# An antibody Fv against a Trm112 family protein

The surface this binder covers is formed mainly by two stretches of a Trm112 family protein from a Xanthomonadales bacterium: the N-terminal segment, which includes a short strand, and a largely hydrophobic loop later in the chain.

Target sequence: MDRRLLEILCCPATRVALRPVDREGLDRLNQQIRQGDVRRIDGAVQVDDLQEALITVDAQRIYRIDDGIPVLLADEGIAGSQFPEFR

Starting antibody: VH: QVQLVQSGGGLVQPGGSLRVSCAASGFTLRYAVMDWVRQAPGKGFEWVGRSSSKVYTETTEYAASVRGRFTISRHTSEDLLYLELNTVKTEDTAVYFCARVNLEIEDGSLYADALNIWGQGTMVTVSS VL: DIQMTQSPSSVSASVGDRVIITCRASQGISDYVAWYQQKPGRAPRLLIYDASNLQSGVPSRFSGRGSGTEFTLTINSLQPEDFATYYCQQDSSSPYTFGGGTKVEIK

Predicted complex (target, then binder):
């Protein structure tokens, strides 16, 4: 109850709520990343496996978590259209 | 390798100014929550201030003993955190540490926790 | 402001001893207590967070317990490398205050 709430996380571009990507989803993401098939919204190829990830509740955008810190940069997100199974 | 490397510090006269720097590596400073904590020689710790993440709500908090005199700022494109000490008093003599606040994500919310990564400390001496 | 009162201020103990350090908060703070170890000339190291959770890489001989206003750090079998000063900190509300420290000396 007396938790150190800092903020409710939302998408930096759309303000839609975020939820964690589960282990199965993360494994699938990383499989595609290792194949070179995943692009960030800015067009760059995602090269490194994700440690953890967040996804919008509408499954439109995915954001990585690096060492417990969510990387909520709109341009560095991954478009959810590449992963229709997350809907 | 996650680490914080500090620089700056040194001797300053009462009423003067000084800047301490903290360089982050292995993580992105932009979204981190960062504290400054000081330790007077031979004494315990005093929390100095907190700089919260810029993405959701950027706020700074200061201990009453330094409020209005010290400023925490970031240059996130270079992963640098600063503490600017102004109008310094002899009581400000201490080793100044930057530290990263551990973050936990639960049910789409972000929570602060303990200081899990510390810089090596920077001595600031305020003396006539 | 929440005051953290730490006791004892120092303790001398032998290798293998069980050492207990206590921290009391001036008001209820749930389990929002951290414990740190500091060796001379060094930065602190986080040992315990949320009163009882062991930080990654910290030996299991360290444990924490408590809730509300009373908290303890226990070193179950003191080792030579455990010579240090130990501090509690509350992280319930700003200012995030520290206890006065406990210096553990190994005979």
């Amino acid at each position: 109850m007396d938790r150190r709430l800092l903020e409710i996380l939302c998408c930096p571009a759309t303000r839609v709520a975020l939820r964690p990507v589960d282990r199965e989803g993360l494994d699938r993401l990383n499989q595609q990343i290792r194949q070179g098939d995943v692009r960030r919204i800015d067009g760059a190829v995602q090269v490194d496996d994700l440690q953890e990830a967040l996804i919008t509740v509408d499954a439109q955008r995915i954001y990585r978590i690096d060492d417990g810190i969510p990387v909520l940069l709109a341009d560095e997100g991954i478009a959810g259209s590449q992963f229709p199974e997350f809907r | 390798q996650v680490q914080l490397v500090q620089s700056g510090g040194g001797l300053v006269q009462p009423g003067g100014s000084l800047r301490v720097s903290c360089a982050a590596s292995g993580f992105t400073l932009r979204y981190a929550v960062m504290d400054w904590v000081r330790q007077a020689p031979g004494k315990g710790f005093e929390w100095v201030g907190r700089s919260s993440s810029k993405v959701y709500t950027e706020t700074t908090e200061y201990a009453a003993s330094v409020r209005g005199r010290f400023t925490i700022s970031r240059h996130t494109s270079e992963d640098l955190l600063y503490l600017e000490l102004n109008t310094v008093k002899t009581e400000d003599t201490a080793v100044y540490f930057c530290a990263r606040v551990n973050l936990e994500i639960e049910d789409g919310s972000l929570y602060a926790d303990a200081l899990n990564i510390w810089g090596q400390g920077t001595m600031v001496t305020v003396s006539s | 402001d929440i005051q953290m009162t730490q006791s004892p201020s120092s303790v001398s103990a032998s290798v293998g001893d069980r050492v207990i350090i206590t921290c009391r908060a001036s008001q209820g703070i749930s389990d929002y207590v951290a414990w740190y170890q500091q060796k001379p000339g060094r930065a602190p190291r986080l040992l315990i967070y949320d009163a009882s959770n062991l930080q990654s890489g910290v030996p299991s001989r360290f444990s924490g317990r408590g809730s509300g206003t009373e908290f303890t750090l226990t070193i179950n079998s003191l080792q030579p490398e455990d010579f240090a000063t130990y501090y509690c900190q509350q992280d319930s509300s700003s200012p995030y205050t520290f206890g006065g420290g406990t210096k553990v000396e190994i005979k």

Every structure and binding outcome here comes from computational prediction, and none has been measured. Antibody residues are numbered sequentially along each chain and prefixed H: or L:, while target residues have no prefix. The parent sequence is the best design so far.

At the start, CDR-H3 makes backbone hydrogen bonds to R4, L6, E7 and L9, while CDR-H1 and CDR-H2 reach V71, L72 and L73.

## CDR-H3 and its neighbouring loops

Where does a variant with T to R at position H:57, R to N at H:100 and E to D at H:104 stand against the parent sequence? Behind it in predicted binding. H:T57 grazes E7, H:R100 forms a salt bridge with D67, and H:E104 has no stable contact. The variant cannot be placed reliably, and losing the bridge is one plausible cause.

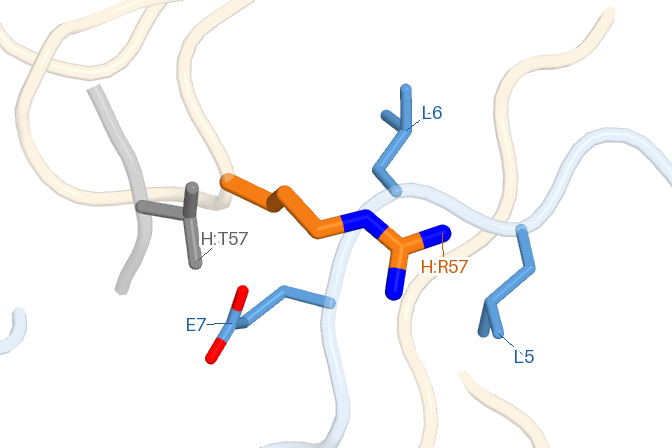
T to R at H:57 beside L5, L6 and E7, with the old side chain gray, the new one orange and target residues blue. Each close-up shows one of several predicted models, with close polar atoms joined by dashes; the description keeps to bonds found in a majority of the models.

Gain, loss or no change from I to L at position H:105? A predicted loss. The isoleucine nestles against L9, L54, I65 and P70, whereas leucine leaves the binding mode uncertain. Both are hydrophobic and equal in size, so this patch probably selects for branching close to the backbone.

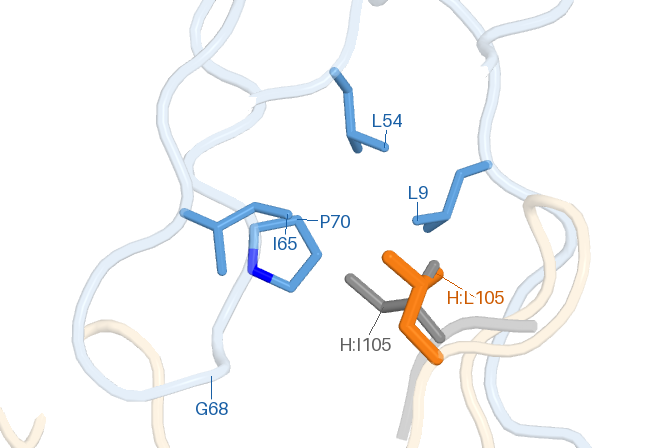
I to L at H:105 among L9, L54, I65 and P70.

How do V to Q at position H:55, E to I at H:104 and Y to Q at L:32 affect binding? Favourably, in the prediction, and this becomes the parent sequence. H:V55 simply rests on L72, but glutamine hydrogen-bonds to the backbone of P70 and L72. H:104 still has no lasting contact, and L:Q32 trades tyrosine's packing on D2 for a light touch on D2 and R4. The hydrogen bonds are an attractive explanation, though no substitution is tested alone.

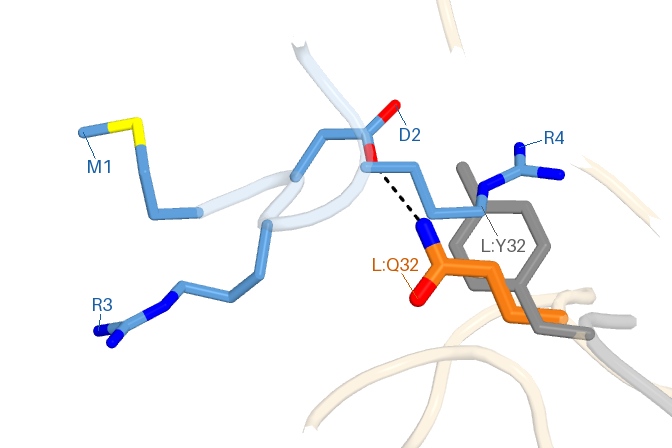
Y to Q at L:32 near M1, D2, R3 and R4.

Keep or toss Y to R at position H:31, R to T at H:100 and G to S at H:108? Toss, as predicted binding is far worse. In the parent, H:Y31 lies on V71 and L73 and hydrogen-bonds to E76, H:R100 pairs with D67, and H:G108 bonds backbone to backbone with L9. With no dependable model of the variant complex, the blame cannot be divided.

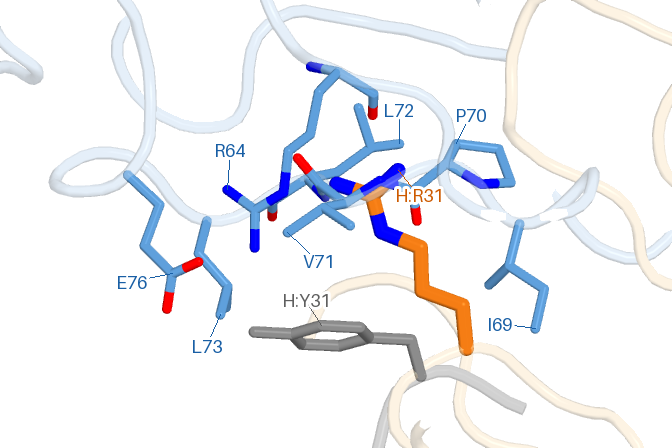
Y to R at H:31, overlaid on the earlier pose, near V71, L73 and E76.

## The N-terminal strand and the D67 loop

Where does L to F at position H:110 leave us? Far behind the parent in predicted binding. The leucine's backbone pairs with L6 and E7 while its side chain fits against L6, L9 and P70. Phenylalanine yields no convincing arrangement, perhaps because its rigid ring is too bulky to let the backbones meet.

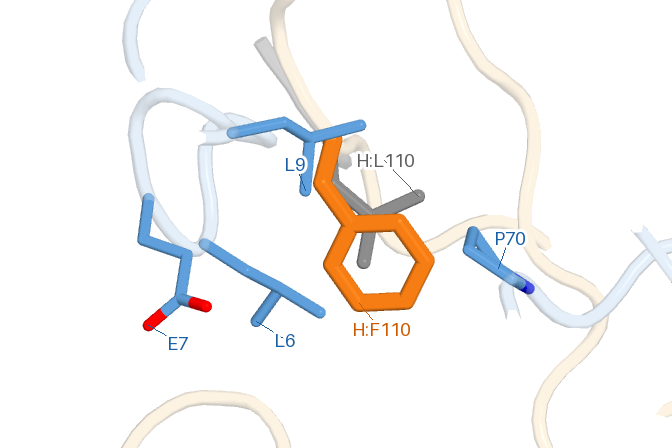
L to F at H:110 beside L6, E7, L9 and P70.

Is it a gain or a loss to combine S to I at position H:52, L to Y at H:103 and L to K at H:110? A large predicted loss. H:S52 only brushes L6, and H:L103 leans on I69. The variant's placement is unresolved, but lysine would bring a charge into the hydrophobic site of H:L110, which is likely costly.

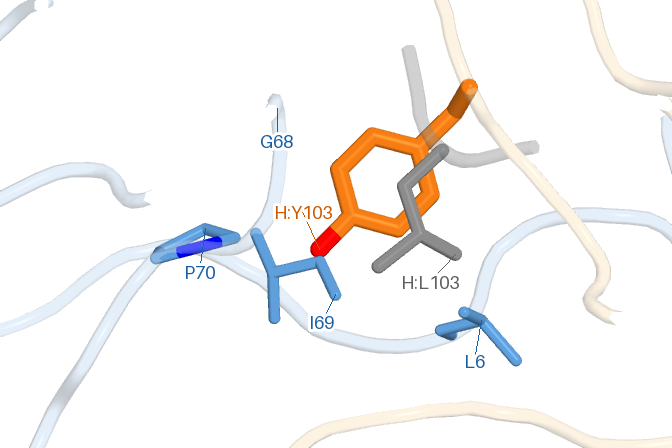
L to Y at H:103, overlaid on the earlier pose, near G68, I69 and P70.

What is the effect of R to L at position H:100, D to E at H:113 and D to S at L:31? Strongly unfavourable for predicted binding. Neither aspartate holds onto the target, so although the complex is too uncertain to inspect, suspicion falls on the leucine, which cannot pair with D67.

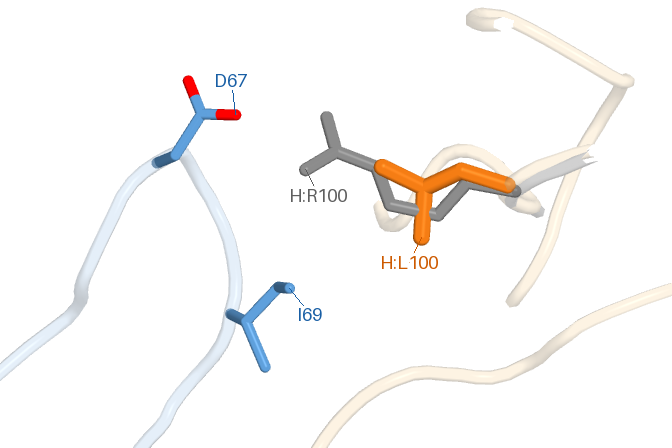
R to L at H:100, overlaid on the earlier pose, near D67 and I69.

Should we keep F to Y at position H:27, Y to L at H:56 and Y to F at H:111? No, predicted binding falls sharply. The parent's rings skim I69, rest on E7 and cover R4 and L5, respectively. Two of the substitutions merely add or remove a hydroxyl, yet no reliable complex emerges, and the contacts do not say why.

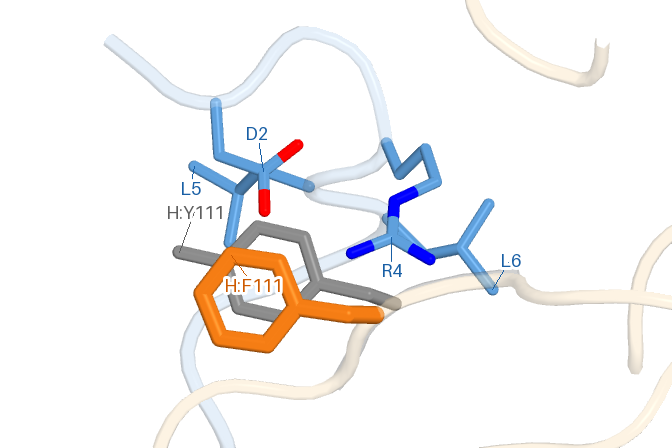
Y to F at H:111 near R4, L5 and L6.

How does L to F at position H:110 compare with the parent when joined by D to N at H:113 and D to N at L:91? It is predicted to fall far behind, again without a clear binding mode. H:D113 has no regular partner and L:D91 only grazes R4. Neutralising them does not rescue the phenylalanine.

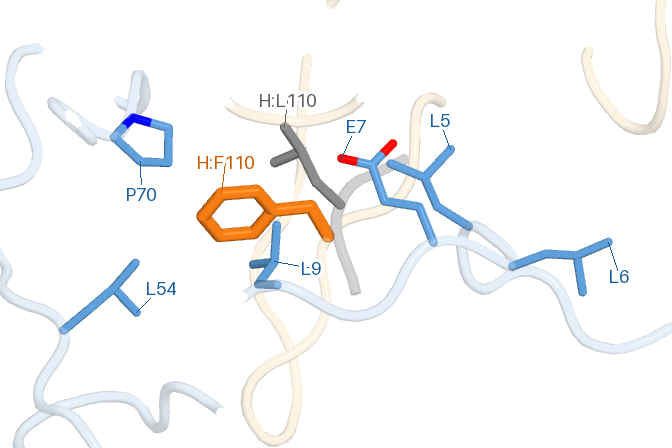
L to F at H:110 near L6, L9, L54 and P70.

Gain or loss from Q to I at position H:55, T to K at H:57 and R to N at H:100? A large predicted loss. Isoleucine cannot make glutamine's hydrogen bonds to P70 and L72, and asparagine lacks the charge that attracts D67. Lysine might complement E7, but the model is too uncertain to show that.

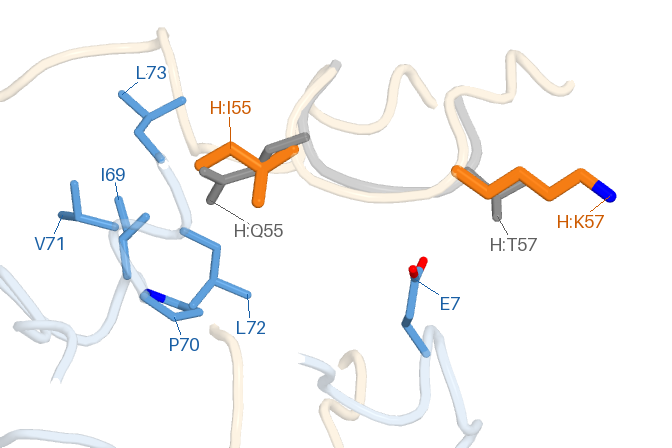
Q to I at H:55 and T to K at H:57, with E7, P70 and L72.

What does R to Q at position H:100 do by itself? Predicted binding suffers badly, and the antibody has no settled placement. Glutamine is polar but shorter and uncharged, so it cannot form the salt bridge to D67. This isolates the arginine's importance, and fits the setbacks with asparagine, threonine and leucine here.

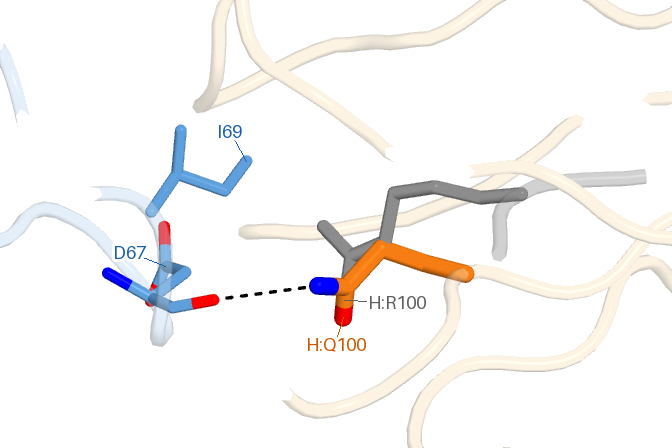
R to Q at H:100 near D67 and I69.

## The rim and the target's N terminus

Keep or toss Y to L at position H:31, T to S at H:57 and S to T at L:92? Keep: predicted binding improves, and this is the new parent sequence. H:L31 gives up the hydrogen bond to E76 but adds I69 to its packing on V71 and L73, a suitably nonpolar surface. H:S57 hydrogen-bonds to E7, which threonine only grazed, and L:T92 now brushes D2 and R4. Any of these could contribute.

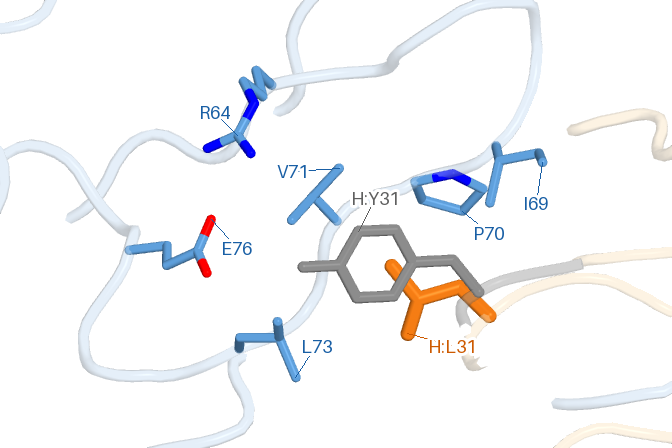
Y to L at H:31 near I69, V71, L73 and E76.

Where do I to T at position H:105, Y to L at H:111 and Y to W at L:96 place the design? Far behind in predicted binding. H:T105 retains L9 but loses I65 and P70, as might be expected of a smaller, polar residue. H:L111 keeps R4 but loses R3 and L5, and L:W96 packs against D2 where tyrosine hydrogen-bonded to R4. The antibody shifts, gaining some hydrogen bonds to the target backbone but breaking the salt bridges from H:E61 to R4 and H:E106 to R3.

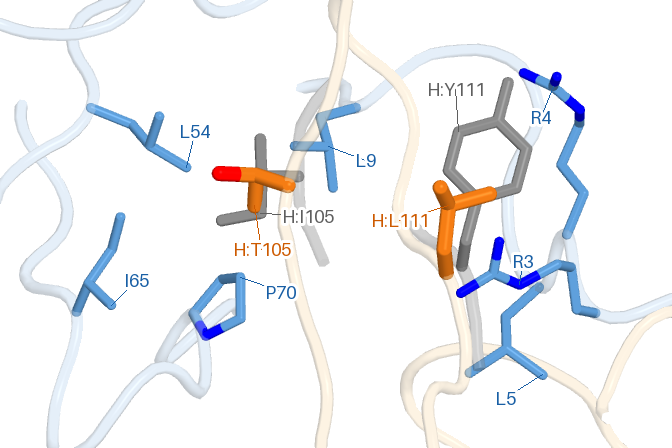
Y to L at H:111 and I to T at H:105, with R4, L5, L9, I65 and P70.

Do we gain or lose with R to Y at position H:100, E to V at H:106 and Y to E at H:111? We lose heavily, according to the prediction. The substitutions remove the charges that pair with D67 and R3, along with the ring covering R3, R4 and L5. No trustworthy structure results, and the arginine's removal alone could account for that.

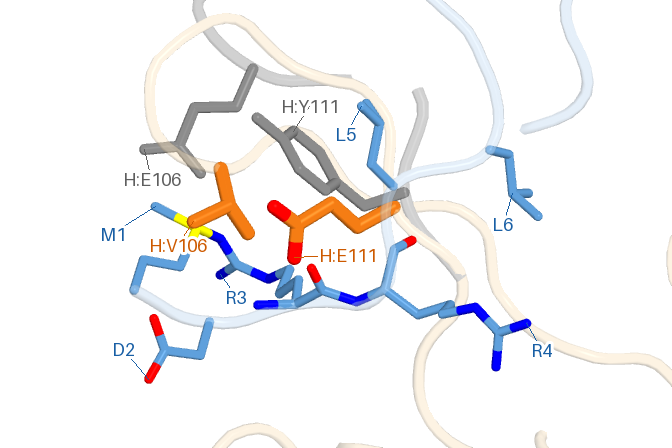
Y to E at H:111 and E to V at H:106, overlaid on the earlier pose, near M1, R3, R4 and L5.

How would you characterise S to A at position H:57? Roughly neutral for predicted binding, so serine stays. Alanine loses the hydrogen bond to E7 and just reaches L6. That bond apparently adds little, which suggests the earlier gain alongside serine did not depend on it.

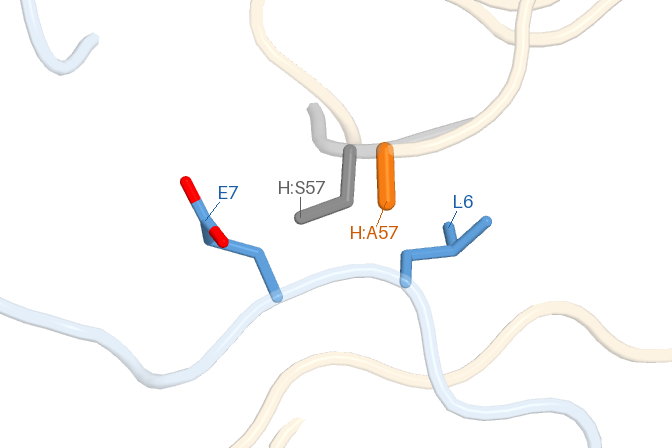
S to A at H:57 near L6 and E7.

Keep or toss S to E at position H:109, A to L at H:112 and Y to K at L:96? Toss, since predicted binding is much weaker. H:109 moves from skimming L5, E7, I8 and L9 to skimming R4 and L6. H:L112 rests on L5, giving up alanine's backbone bond to R4 and its packing on R4 and L6. L:K96 exchanges a hydrogen bond to R4 for a salt bridge with D2. The larger heavy-chain residues may crowd the strand, since the antibody shifts and H:L103 and H:I105 leave I69 and L9.

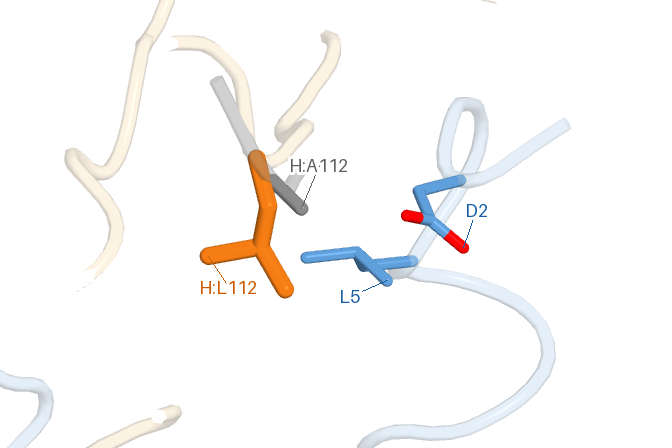
A to L at H:112 near D2 and L5, with the old binder overlaid on the new pose.

## The base of CDR-H3 and CDR-L1

Where does A to G at position H:114 stand against the parent? Far ahead in predicted binding, and it becomes the parent sequence. Neither residue has a persistent target contact. Elsewhere, H:Q55 gains packing on L72 and a hydrogen bond to the P70 backbone, H:L110 trades P70 for E7, H:L31 leaves I69, and H:A112 loses its backbone bond to R4. These mixed changes do not explain the gain, though glycine's flexibility may help the loop settle.

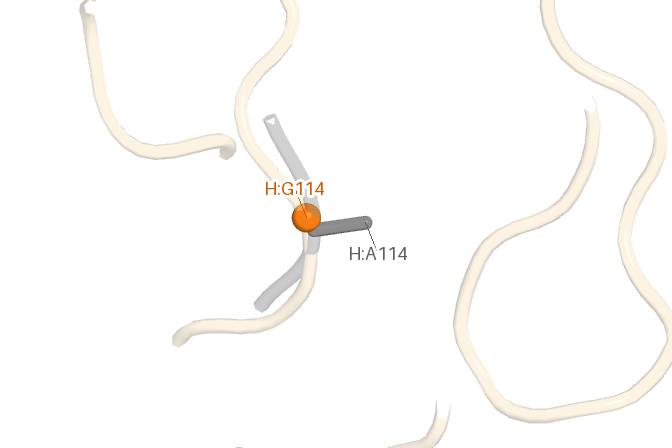
A to G at H:114, with no target residue near enough to draw.

Gain, loss or no change from S to L at position L:30? A predicted loss. Serine touches R3, while leucine spreads over M1, D2 and R3. Meanwhile H:S57 loses its hydrogen bond to E7, H:E58 leaves L6 and L:Q32 stops packing on R4. A hydrophobic side chain may suit this charged terminus poorly, despite the wider contact.

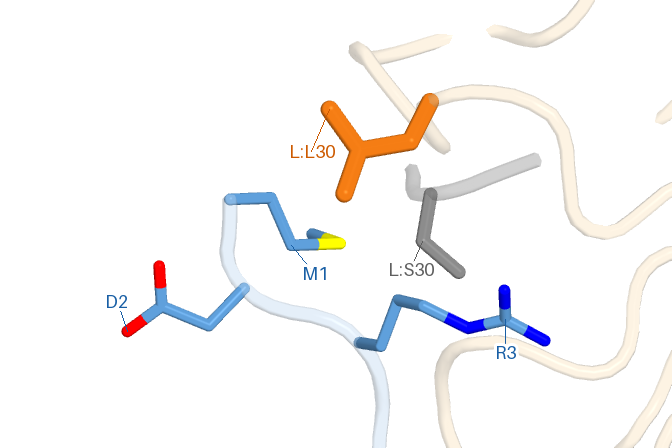
S to L at L:30 near M1, D2 and R3.

## What the target asks of a binder

The best design carries H:L31, H:Q55, H:S57, H:I104, H:G114, L:Q32 and L:T92. It is predicted to bind far better than the start, with a confidently modelled interface.

Final antibody: VH: QVQLVQSGGGLVQPGGSLRVSCAASGFTLRLAVMDWVRQAPGKGFEWVGRSSSKQYSETTEYAASVRGRFTISRHTSEDLLYLELNTVKTEDTAVYFCARVNLIIEDGSLYADGLNIWGQGTMVTVSS VL: DIQMTQSPSSVSASVGDRVIITCRASQGISDQVAWYQQKPGRAPRLLIYDASNLQSGVPSRFSGRGSGTEFTLTINSLQPEDFATYYCQQDTSSPYTFGGGTKVEIK

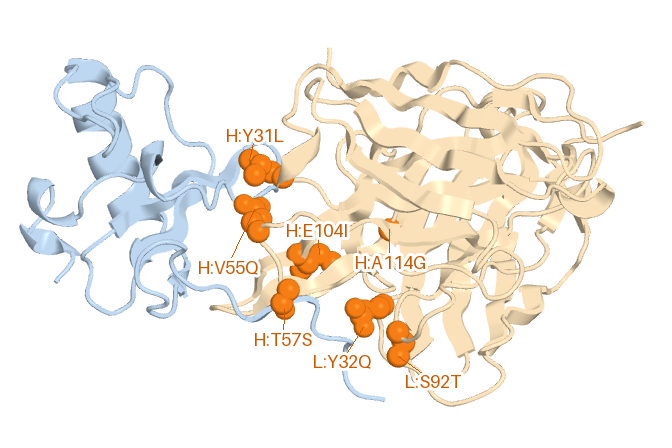
The final complex, with the target pale blue, the binder pale orange and side chains changed from the start as orange spheres.

The predictions favour a CDR-H3 that pairs its backbone with L6, E7 and L9. Single substitutions support arginine at H:100 for D67, isoleucine at H:105 for L9, I65 and P70, leucine at H:110 for L6 and L9, and glycine at H:114, away from the target.

The evidence around that core is less direct. The modelled interface uses acidic partners for R3 (H:E106 and L:D50) and R4 (H:E61), tyrosines at H:111 and L:96 against R4, glutamines at H:55 and L:32 for exposed target backbone, and leucine at H:31 for V71 and L73. Either serine or alanine serves at H:57.

The predictions argue against removing the charge at H:100, reshaping H:105, enlarging H:110 or placing leucine at L:30. Even a conservative substitution can be costly in the core, and extra contact at the rim need not improve predicted binding.